The surface this nanobody covers is an extended strand, the face of a helix and the loops beside them, on a signal transducing protein from Spirosomataceae. All structures and binding outcomes here are computed, not measured.

Target sequence: MTGWIKIFESENTIKVELAKAYLVDEHQIEVVVLNKQASSYNNLFGLSELYVHVSKAVLAKFLLENEGRISDVLN

Starting nanobody: EVQLLESGGGEVQPGGSLRLSCAASGSTISDYDMSWYRQAPGKQREWVSTILPSGETNYAESVKGRFTISRDNAKNTLYLQMSSLRAEDTAVYYCARGGILSSRSRDSGTYWGQGTLVTVKP

Co-folded model of the target and the binder:
């Protein structure tokens, strides 16, 4: 994905999906979520990663950190 | 403490050139997405260009072909070479260091410089 950068990641996939819904629905910022799975012997866990285009990266980060109740939910 | 200090702004005629610098301390800029933004009076801050850790560069359509972002990792300094300047390029230009918001890391958030003024006289 040329020009896209990861701005948020969490082992709690629900947080990443909430962040996506917020950015897409309230701010019309395109988002891609990649669900990464890593396994070690007898363990499996997921890491969800949220990507946006670099032109929106600073705005998207600001919104997730500072706006309304979304920043509280993501912490 | 991350600090970003822009310099190189000034007054220039249409068609002229300037090179902006952003000296960084407290963070190794080659590890982060580094960007230039600009803000004209009465307008929202606008993305101009980004260079990624990989060296990939991206530009706003309004500056493609006229502006070049680069960095000098040894000097920990980000640059914006501006050519063919136009009246609409008049703005305060800001350097920004990106980061990744993460539940596992405190290396998050965006750091901004104080800005440097570029004025393109009509």
């Amino acid at each position: 994905m040329t020009g896209w950068i990861k701005i948020f990641e969490s082992e709690n996939t629900i947080k990443v999906e909430l962040a996506k819904a917020y950015l897409v629905d309230e701010h019309q910022i395109e988002v891609v979520v990649l669900n990464k799975q890593a396994s070690s012997y007898n363990n499996l866990f997921g890491l969800s990663e949220l990507y946006v285009h670099v032109s929106k990266a600073v705005l998207a980060k600001f919104l997730l950190e500072n706006e309304g109740r979304i920043s509280d939910v993501l912490n | 403490e991350v600090q970003l200090l822009e310099s190189g702004g000034g007054e220039v005629q249409p068609g002229g050139s300037l090179r902006l610098s952003c000296a960084a301390s407290g963070s190794t800029i080659s590890d982060y997405d580094m960007s230039w933004y600009r803000q004209a009076p009465g307008k929202q801050r606008e993305w101009v260009s980004t260079i990624l850790p990989s060296g990939e560069t991206n530009y706003a359509e309004s500056v493609k072909g006229r502006f070049t972002i680069s960095r000098d990792n040894a000097k920990n300094t980000l640059y914006l070479q501006m050519s063919s300047l136009r009246a609409e390029d008049t703005a305060v230009y800001y350097c920004a260091r990106g980061g990744i918001l993460s539940s596992r890391s405190r290396d998050s958030g965006t750091y901004w410089g104080q800005g440097t003024l570029v004025t393109v006289k009509p």

Residues are numbered sequentially along each chain, not by an antibody scheme. The binder's CDR3 loop lies against target strand residues K6 to E9 and helix residues K61 to E65, while its CDR1, CDR2 and framework cover target I5, V54 and V58. Each candidate makes one binder mutation in the current lead, initially the starting nanobody.

## Candidate 1: I100G

Q: Is I100G, in CDR3, worth pursuing for binding?

A: No, it is predicted to bind worse. Binder I100 rests against target K6, I7 and F8, and with glycine no reliable bound arrangement emerges. Removing the side chain probably costs hydrophobic contact and loosens the loop.

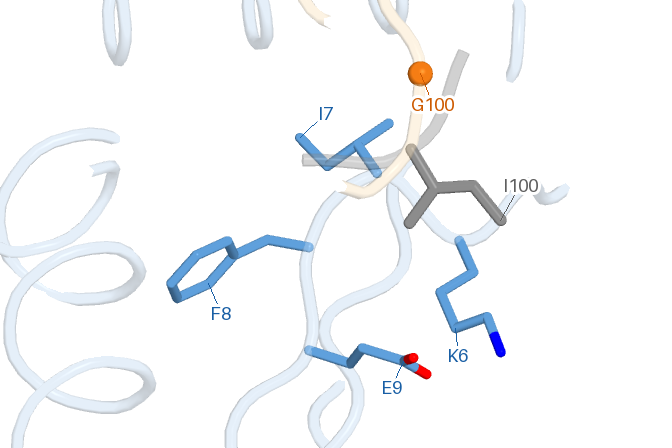
I100G beside target K6, I7, F8 and E9, with the old side chain gray, the new residue orange and target residues blue. In every panel, a dashed line is a polar contact in that particular model; the text follows the consensus of the predictions, so the two can differ.

## Candidate 2: G99E

Q: Does the G99E variant bind the target more tightly than the current lead?

A: No; predicted binding is weaker. The backbone of CDR3 residue G99 hydrogen-bonds to target K61, whereas the mutant cannot be placed with confidence. Glutamate could in principle pair with lysine, but there may be no room for a side chain here.

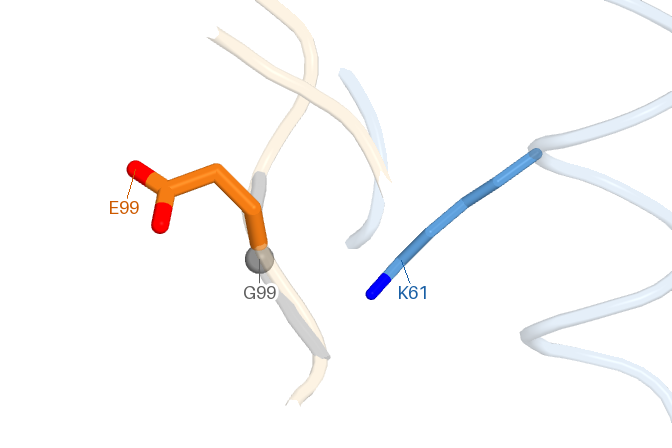
G99E with target K61.

## Candidate 3: S103E

Q: Would S103E, in CDR3, be preferred over the current lead for engaging the target?

A: Yes, it is predicted to bind better. Serine only grazes target E9, S10 and E11. Glutamate lies against target S10, hydrogen-bonds to it and forms a salt bridge with target K15, while binder I100 gains contact with target E9. The added reach and negative charge likely explain the gain. S103E is carried forward.

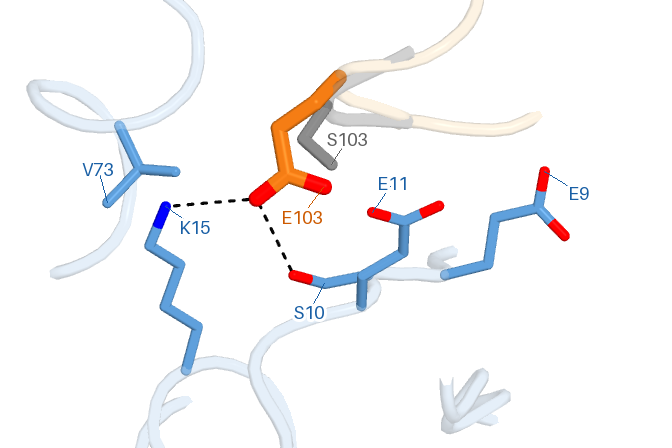
S103E among target E9, S10, E11 and K15.

## Candidate 4: E56K

Q: Does E56K, in CDR2, merit pursuing for binding?

A: No, modelled binding is far worse. Binder E56 touches target T2 and hydrogen-bonds to the backbone of target G3; the lysine variant has no dependable placement. Lysine reverses the charge and cannot accept a hydrogen bond, either of which may suit this target loop poorly.

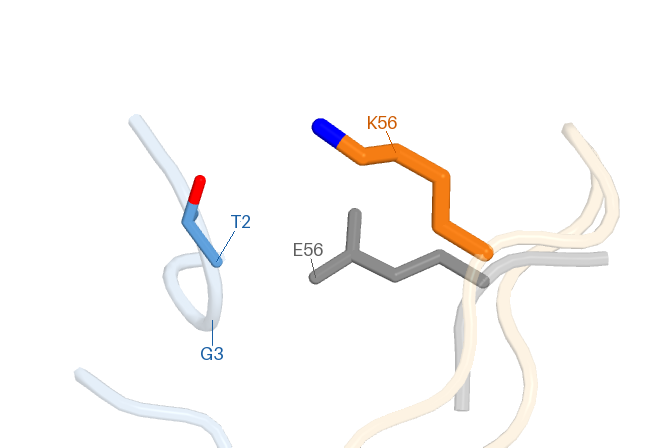
E56K beside target T2 and G3.

## Candidate 5: L101Y

Q: With L101Y, does the binder hold the target more tightly than the current lead does?

A: No; binding is expected to weaken. CDR3 residue L101 forms backbone hydrogen bonds with target I7 and E9, and nestles among target F8, K61, L64, E65 and L74. Tyrosine keeps the backbone pairing but packs only against target F8 and E65, suggesting it is too bulky for the pocket. Binder D33 gains a salt bridge to target K61, but binder E56, I100 and S108 lose contacts with target T2, F8 and K61, respectively.

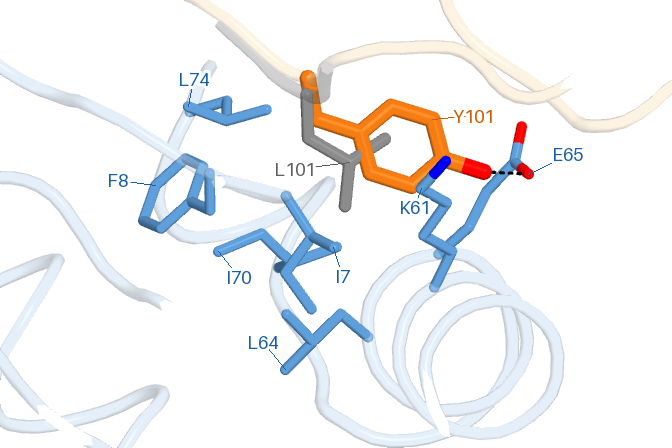
L101Y among target I7, F8, K61, L64, E65 and L74.

## Candidate 6: L101V

Q: Would L101V be chosen over the current lead for engaging the target?

A: No, the current lead is predicted to bind better. Valine retains most of the packing but loses target L74 and the backbone bond to target E9, so it is probably too short to fill the pocket. Binder S102 also parts from target E9, and target K61 trades hydrogen bonds with binder S108 and T110 for a salt bridge with binder D33.

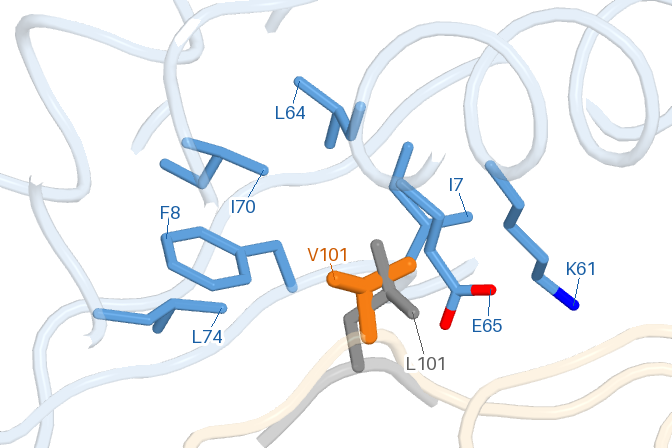
L101V among target I7, F8, K61, L64, E65 and L74.

## Candidate 7: R104G

Q: Is R104G, in CDR3, worth pursuing?

A: Not for binding, which is predicted to stay about the same. Arginine only brushes target E11 and L47, and glycine makes no lasting contact. Binder S102 and E103 lose packing against target E9 and S10, apparently at little net cost. The current lead keeps R104.

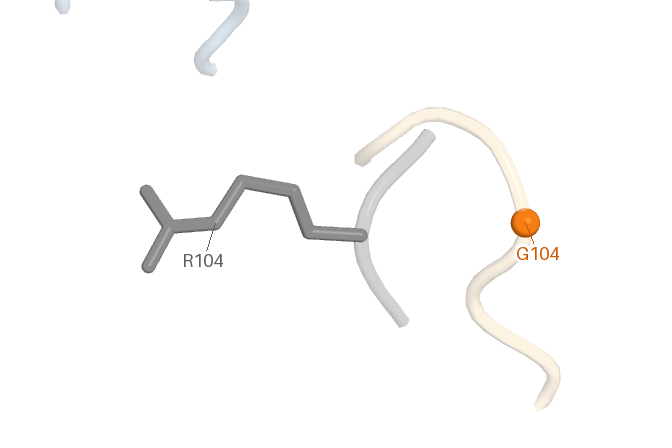
R104G, with the old binder laid onto the new pose and no target residue close enough to draw.

## Candidate 8: T50V

Q: Does the T50V variant bind more tightly than the current lead?

A: No; computed binding is weaker. CDR2 residue T50 sits against target V54, and the valine variant finds no convincing fit. The two side chains are similar in shape, so threonine's hydroxyl may matter, though the contacts do not show how.

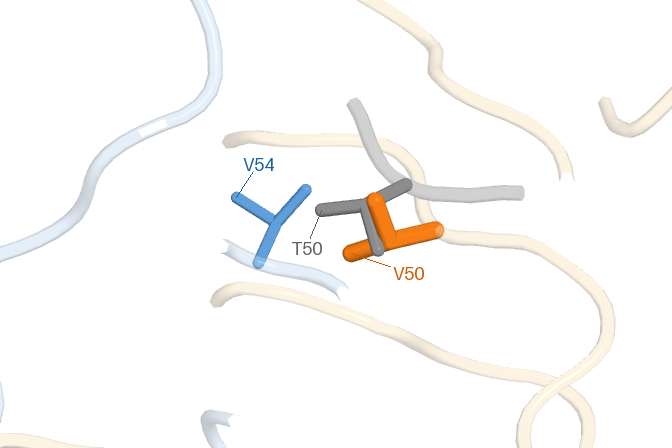
T50V beside target V54.

## Candidate 9: R104I

Q: Would R104I be preferred over the current lead?

A: No, the current lead binds better in the prediction. Isoleucine turns arginine's glancing contact with target E11 and L47 into packing, and binder E103 shifts its packing from target S10 to K15. However, binder I100 loses target F8, and binder S108 loses its hydrogen bond to target K61. The new contact may pull the rest of CDR3 out of position.

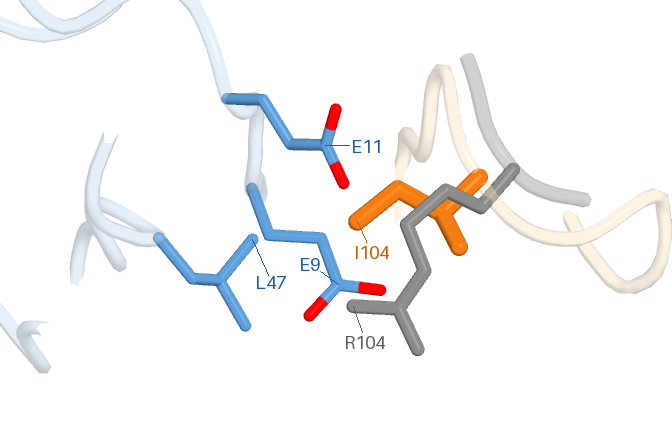
R104I with target E9, E11 and L47.

## Candidate 10: L52N

Q: Is L52N, in CDR2, worth taking further for binding?

A: No, it is predicted to bind far worse. Binder L52 covers I5 on the target strand, and with asparagine the complex is left uncertain. A polar amide is probably a poor partner for that hydrophobic side chain.

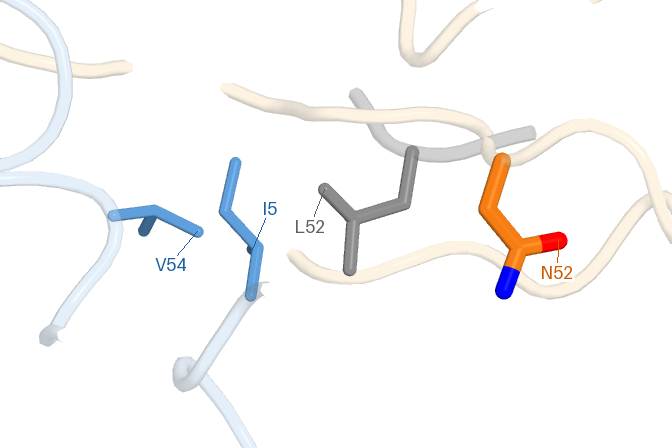
L52N with target I5 and V54.

## Candidate 11: I100S

Q: Does I100S give tighter binding than the current lead?

A: No; modelled binding is weaker. Isoleucine lies along target K6 to E9, whereas serine merely skims K6, I7 and F8. Binder L101 and S108 also lose contacts with target K61, and binder E103 loses packing against target S10. Isoleucine's bulk seems to help seat the whole loop.

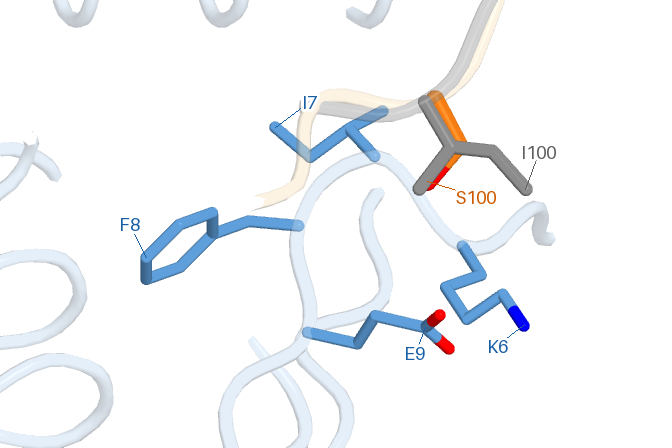
I100S along target K6, I7, F8 and E9.

## Candidate 12: N58Y

Q: Would N58Y, in CDR2, be favored over the current lead for engaging the target?

A: Yes, it is expected to bind better. Asparagine contacts only target V54, while tyrosine also reaches target T2 and G3. Binder E56 gives up its contact with target T2 and its hydrogen bond to target G3, but a broad ring spanning both target loops appears to more than compensate. N58Y joins S103E in the current lead.

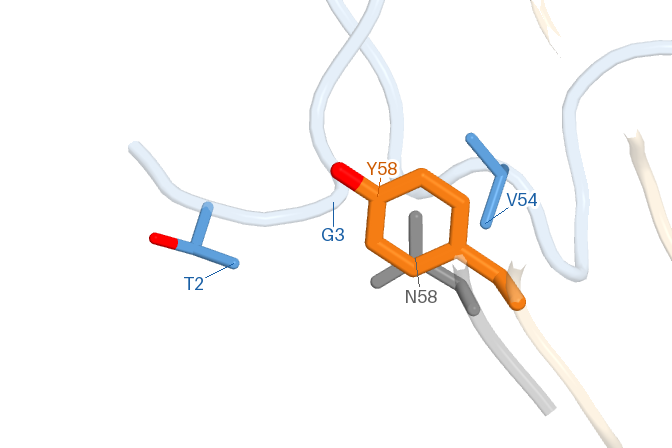
N58Y with target T2, G3 and V54.

## Candidate 13: T110E

Q: Is T110E, in CDR3, worth pursuing for binding?

A: No, predicted binding is far worse. In the current lead, the backbone of T110 hydrogen-bonds to target E65; the mutant yields no trustworthy complex. A longer, negative side chain may be repelled by that glutamate or crowd the target helix.

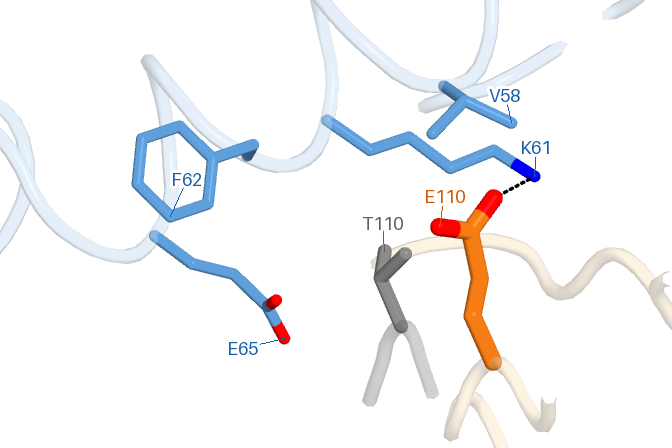
T110E beside target V58, K61, F62 and E65.

## Candidate 14: L52N

Q: Does L52N, now made alongside N58Y, bind more tightly than the current lead?

A: No; binding is again predicted to be far weaker. Leucine still rests on target I5, and the asparagine variant again cannot be positioned reliably. Binder Y58 apparently does not make up for losing this hydrophobic contact.

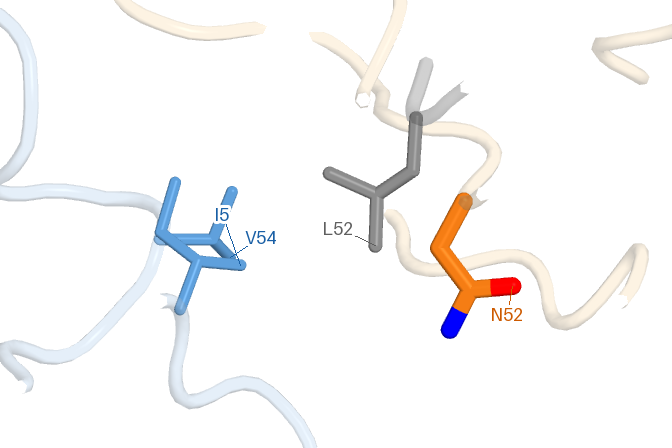
L52N beside target I5 and V54.

## Candidate 15: S108G

Q: Would S108G, in CDR3, be preferred over the current lead?

A: Yes, it is computed to bind better. Serine and glycine make the same backbone hydrogen bond to target K61, so the contacts do not explain the gain. Glycine may allow a loop conformation that a side chain would strain. S108G is carried forward with S103E and N58Y.

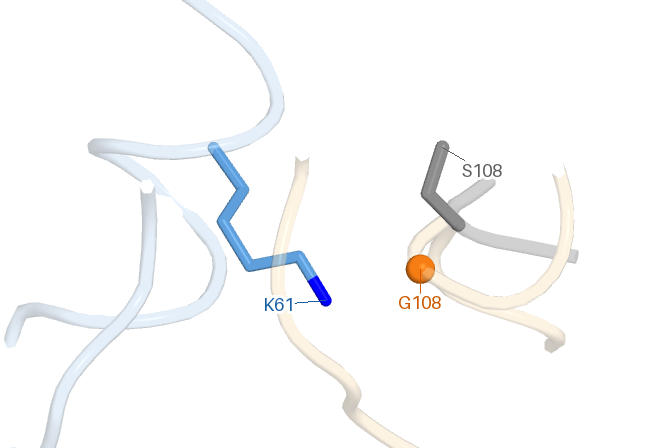
S108G with target K61.

## Candidate 16: I100L

Q: Does I100L merit pursuing for binding?

A: No, it is predicted to bind worse. Both isomers touch target K6, I7, F8 and E9, leaving no explanation in the contacts. Isoleucine branches closer to the backbone, which may better support an extended shape alongside the target strand.

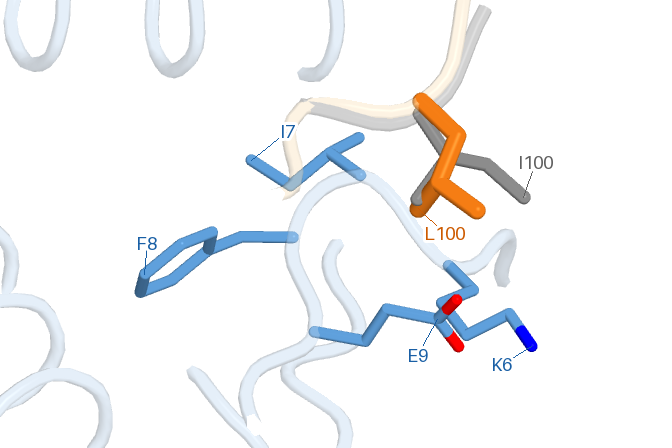
I100L along target K6, I7, F8 and E9.

## Candidate 17: G108A

Q: Does the G108A variant bind more tightly than the current lead?

A: No; expected binding is weaker, although the backbone hydrogen bond to target K61 persists. Since alanine and serine both trail glycine, even a small side chain may hinder the loop here.

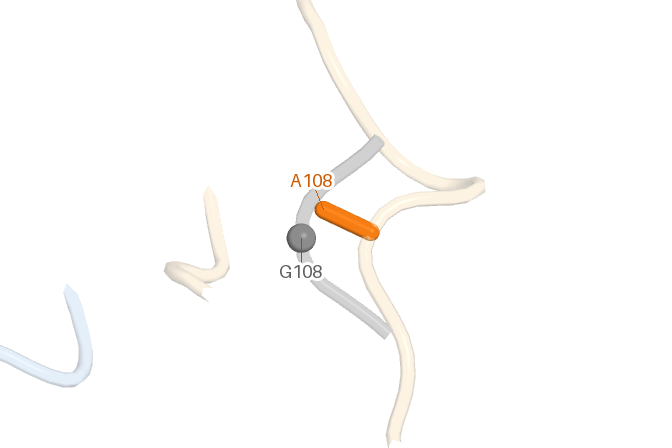
G108A, with no target residue close enough to draw.

## Candidate 18: G99S

Q: Would G99S be chosen over the current lead for engaging the target?

A: No, the current lead is predicted to bind far better. Serine keeps the backbone hydrogen bond to target K61, which also gains a salt bridge with binder D33. But neighboring binder I100 loses its packing against target I7, F8 and E9. Together with G99E, this suggests that a side chain here pushes CDR3 out of place.

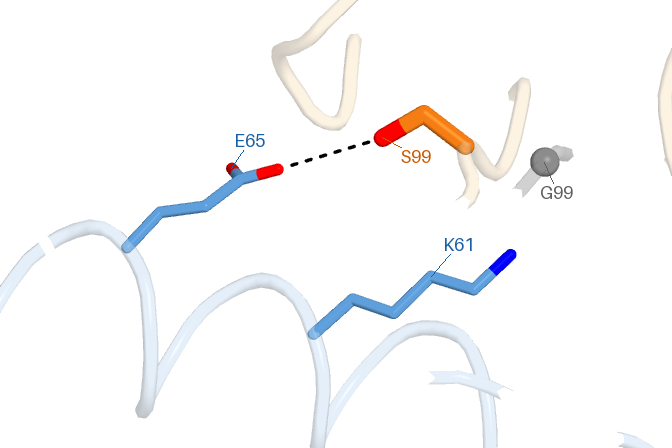
G99S with target K61 and E65.

## Candidate 19: D33W

Q: Is D33W, in CDR1, worth pursuing for binding?

A: No, modelled binding is worse. Aspartate touches target I5; tryptophan keeps that contact and adds target A57, V58 and K61, while binder T110 loses target V58. The large ring may disturb existing packing more than its new contacts repay.

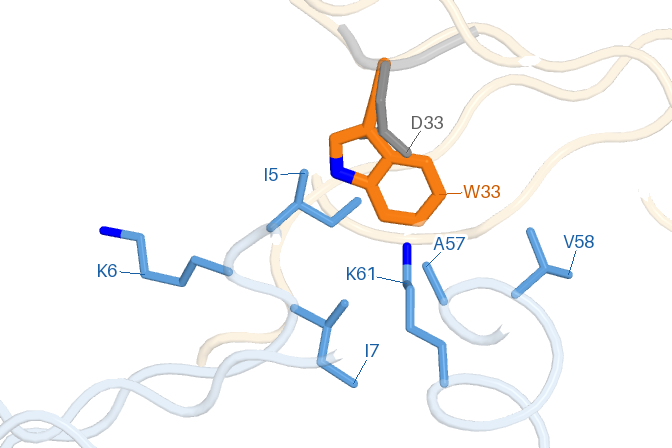
D33W among target I5, A57, V58 and K61.

## The resulting design

The best design overall carries N58Y, S103E and S108G. It is predicted to bind far better than the starting nanobody, with moderate confidence in the modelled interface.

Final sequence: EVQLLESGGGEVQPGGSLRLSCAASGSTISDYDMSWYRQAPGKQREWVSTILPSGETYYAESVKGRFTISRDNAKNTLYLQMSSLRAEDTAVYYCARGGILSERSRDGGTYWGQGTLVTVKP

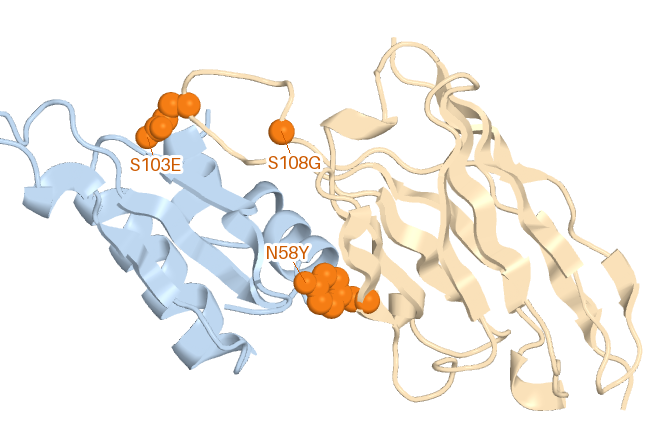
The whole final complex, with the target pale blue, the binder pale orange and side chains that differ from the start as orange spheres.

## What this target wants from a binder

The predictions favor a CDR3 fitted closely to the target's strand and helix: isoleucine at binder position 100 along the strand, leucine at 101 in the pocket around target F8 and L64, and glycines at 99 and 108. Glutamate at binder position 103 adds polar contacts with target S10 and K15.

In CDR2, they favor leucine at 52 over target I5, threonine at 50 against target V54, tyrosine at 58 across the target loops, and glutamate rather than lysine at 56. The binder's framework aromatics Y37, W47 and W112 cover target V54, S55 and V58, though no candidate tests them.

The largest predicted penalties come from L52N, E56K, G99S and T110E, which argues against a polar partner for target I5, bulk at binder position 99, or those charge changes. Extra contact alone is not favored either: R104I and D33W each touch more of the target locally, yet lose contacts elsewhere and are predicted to bind worse.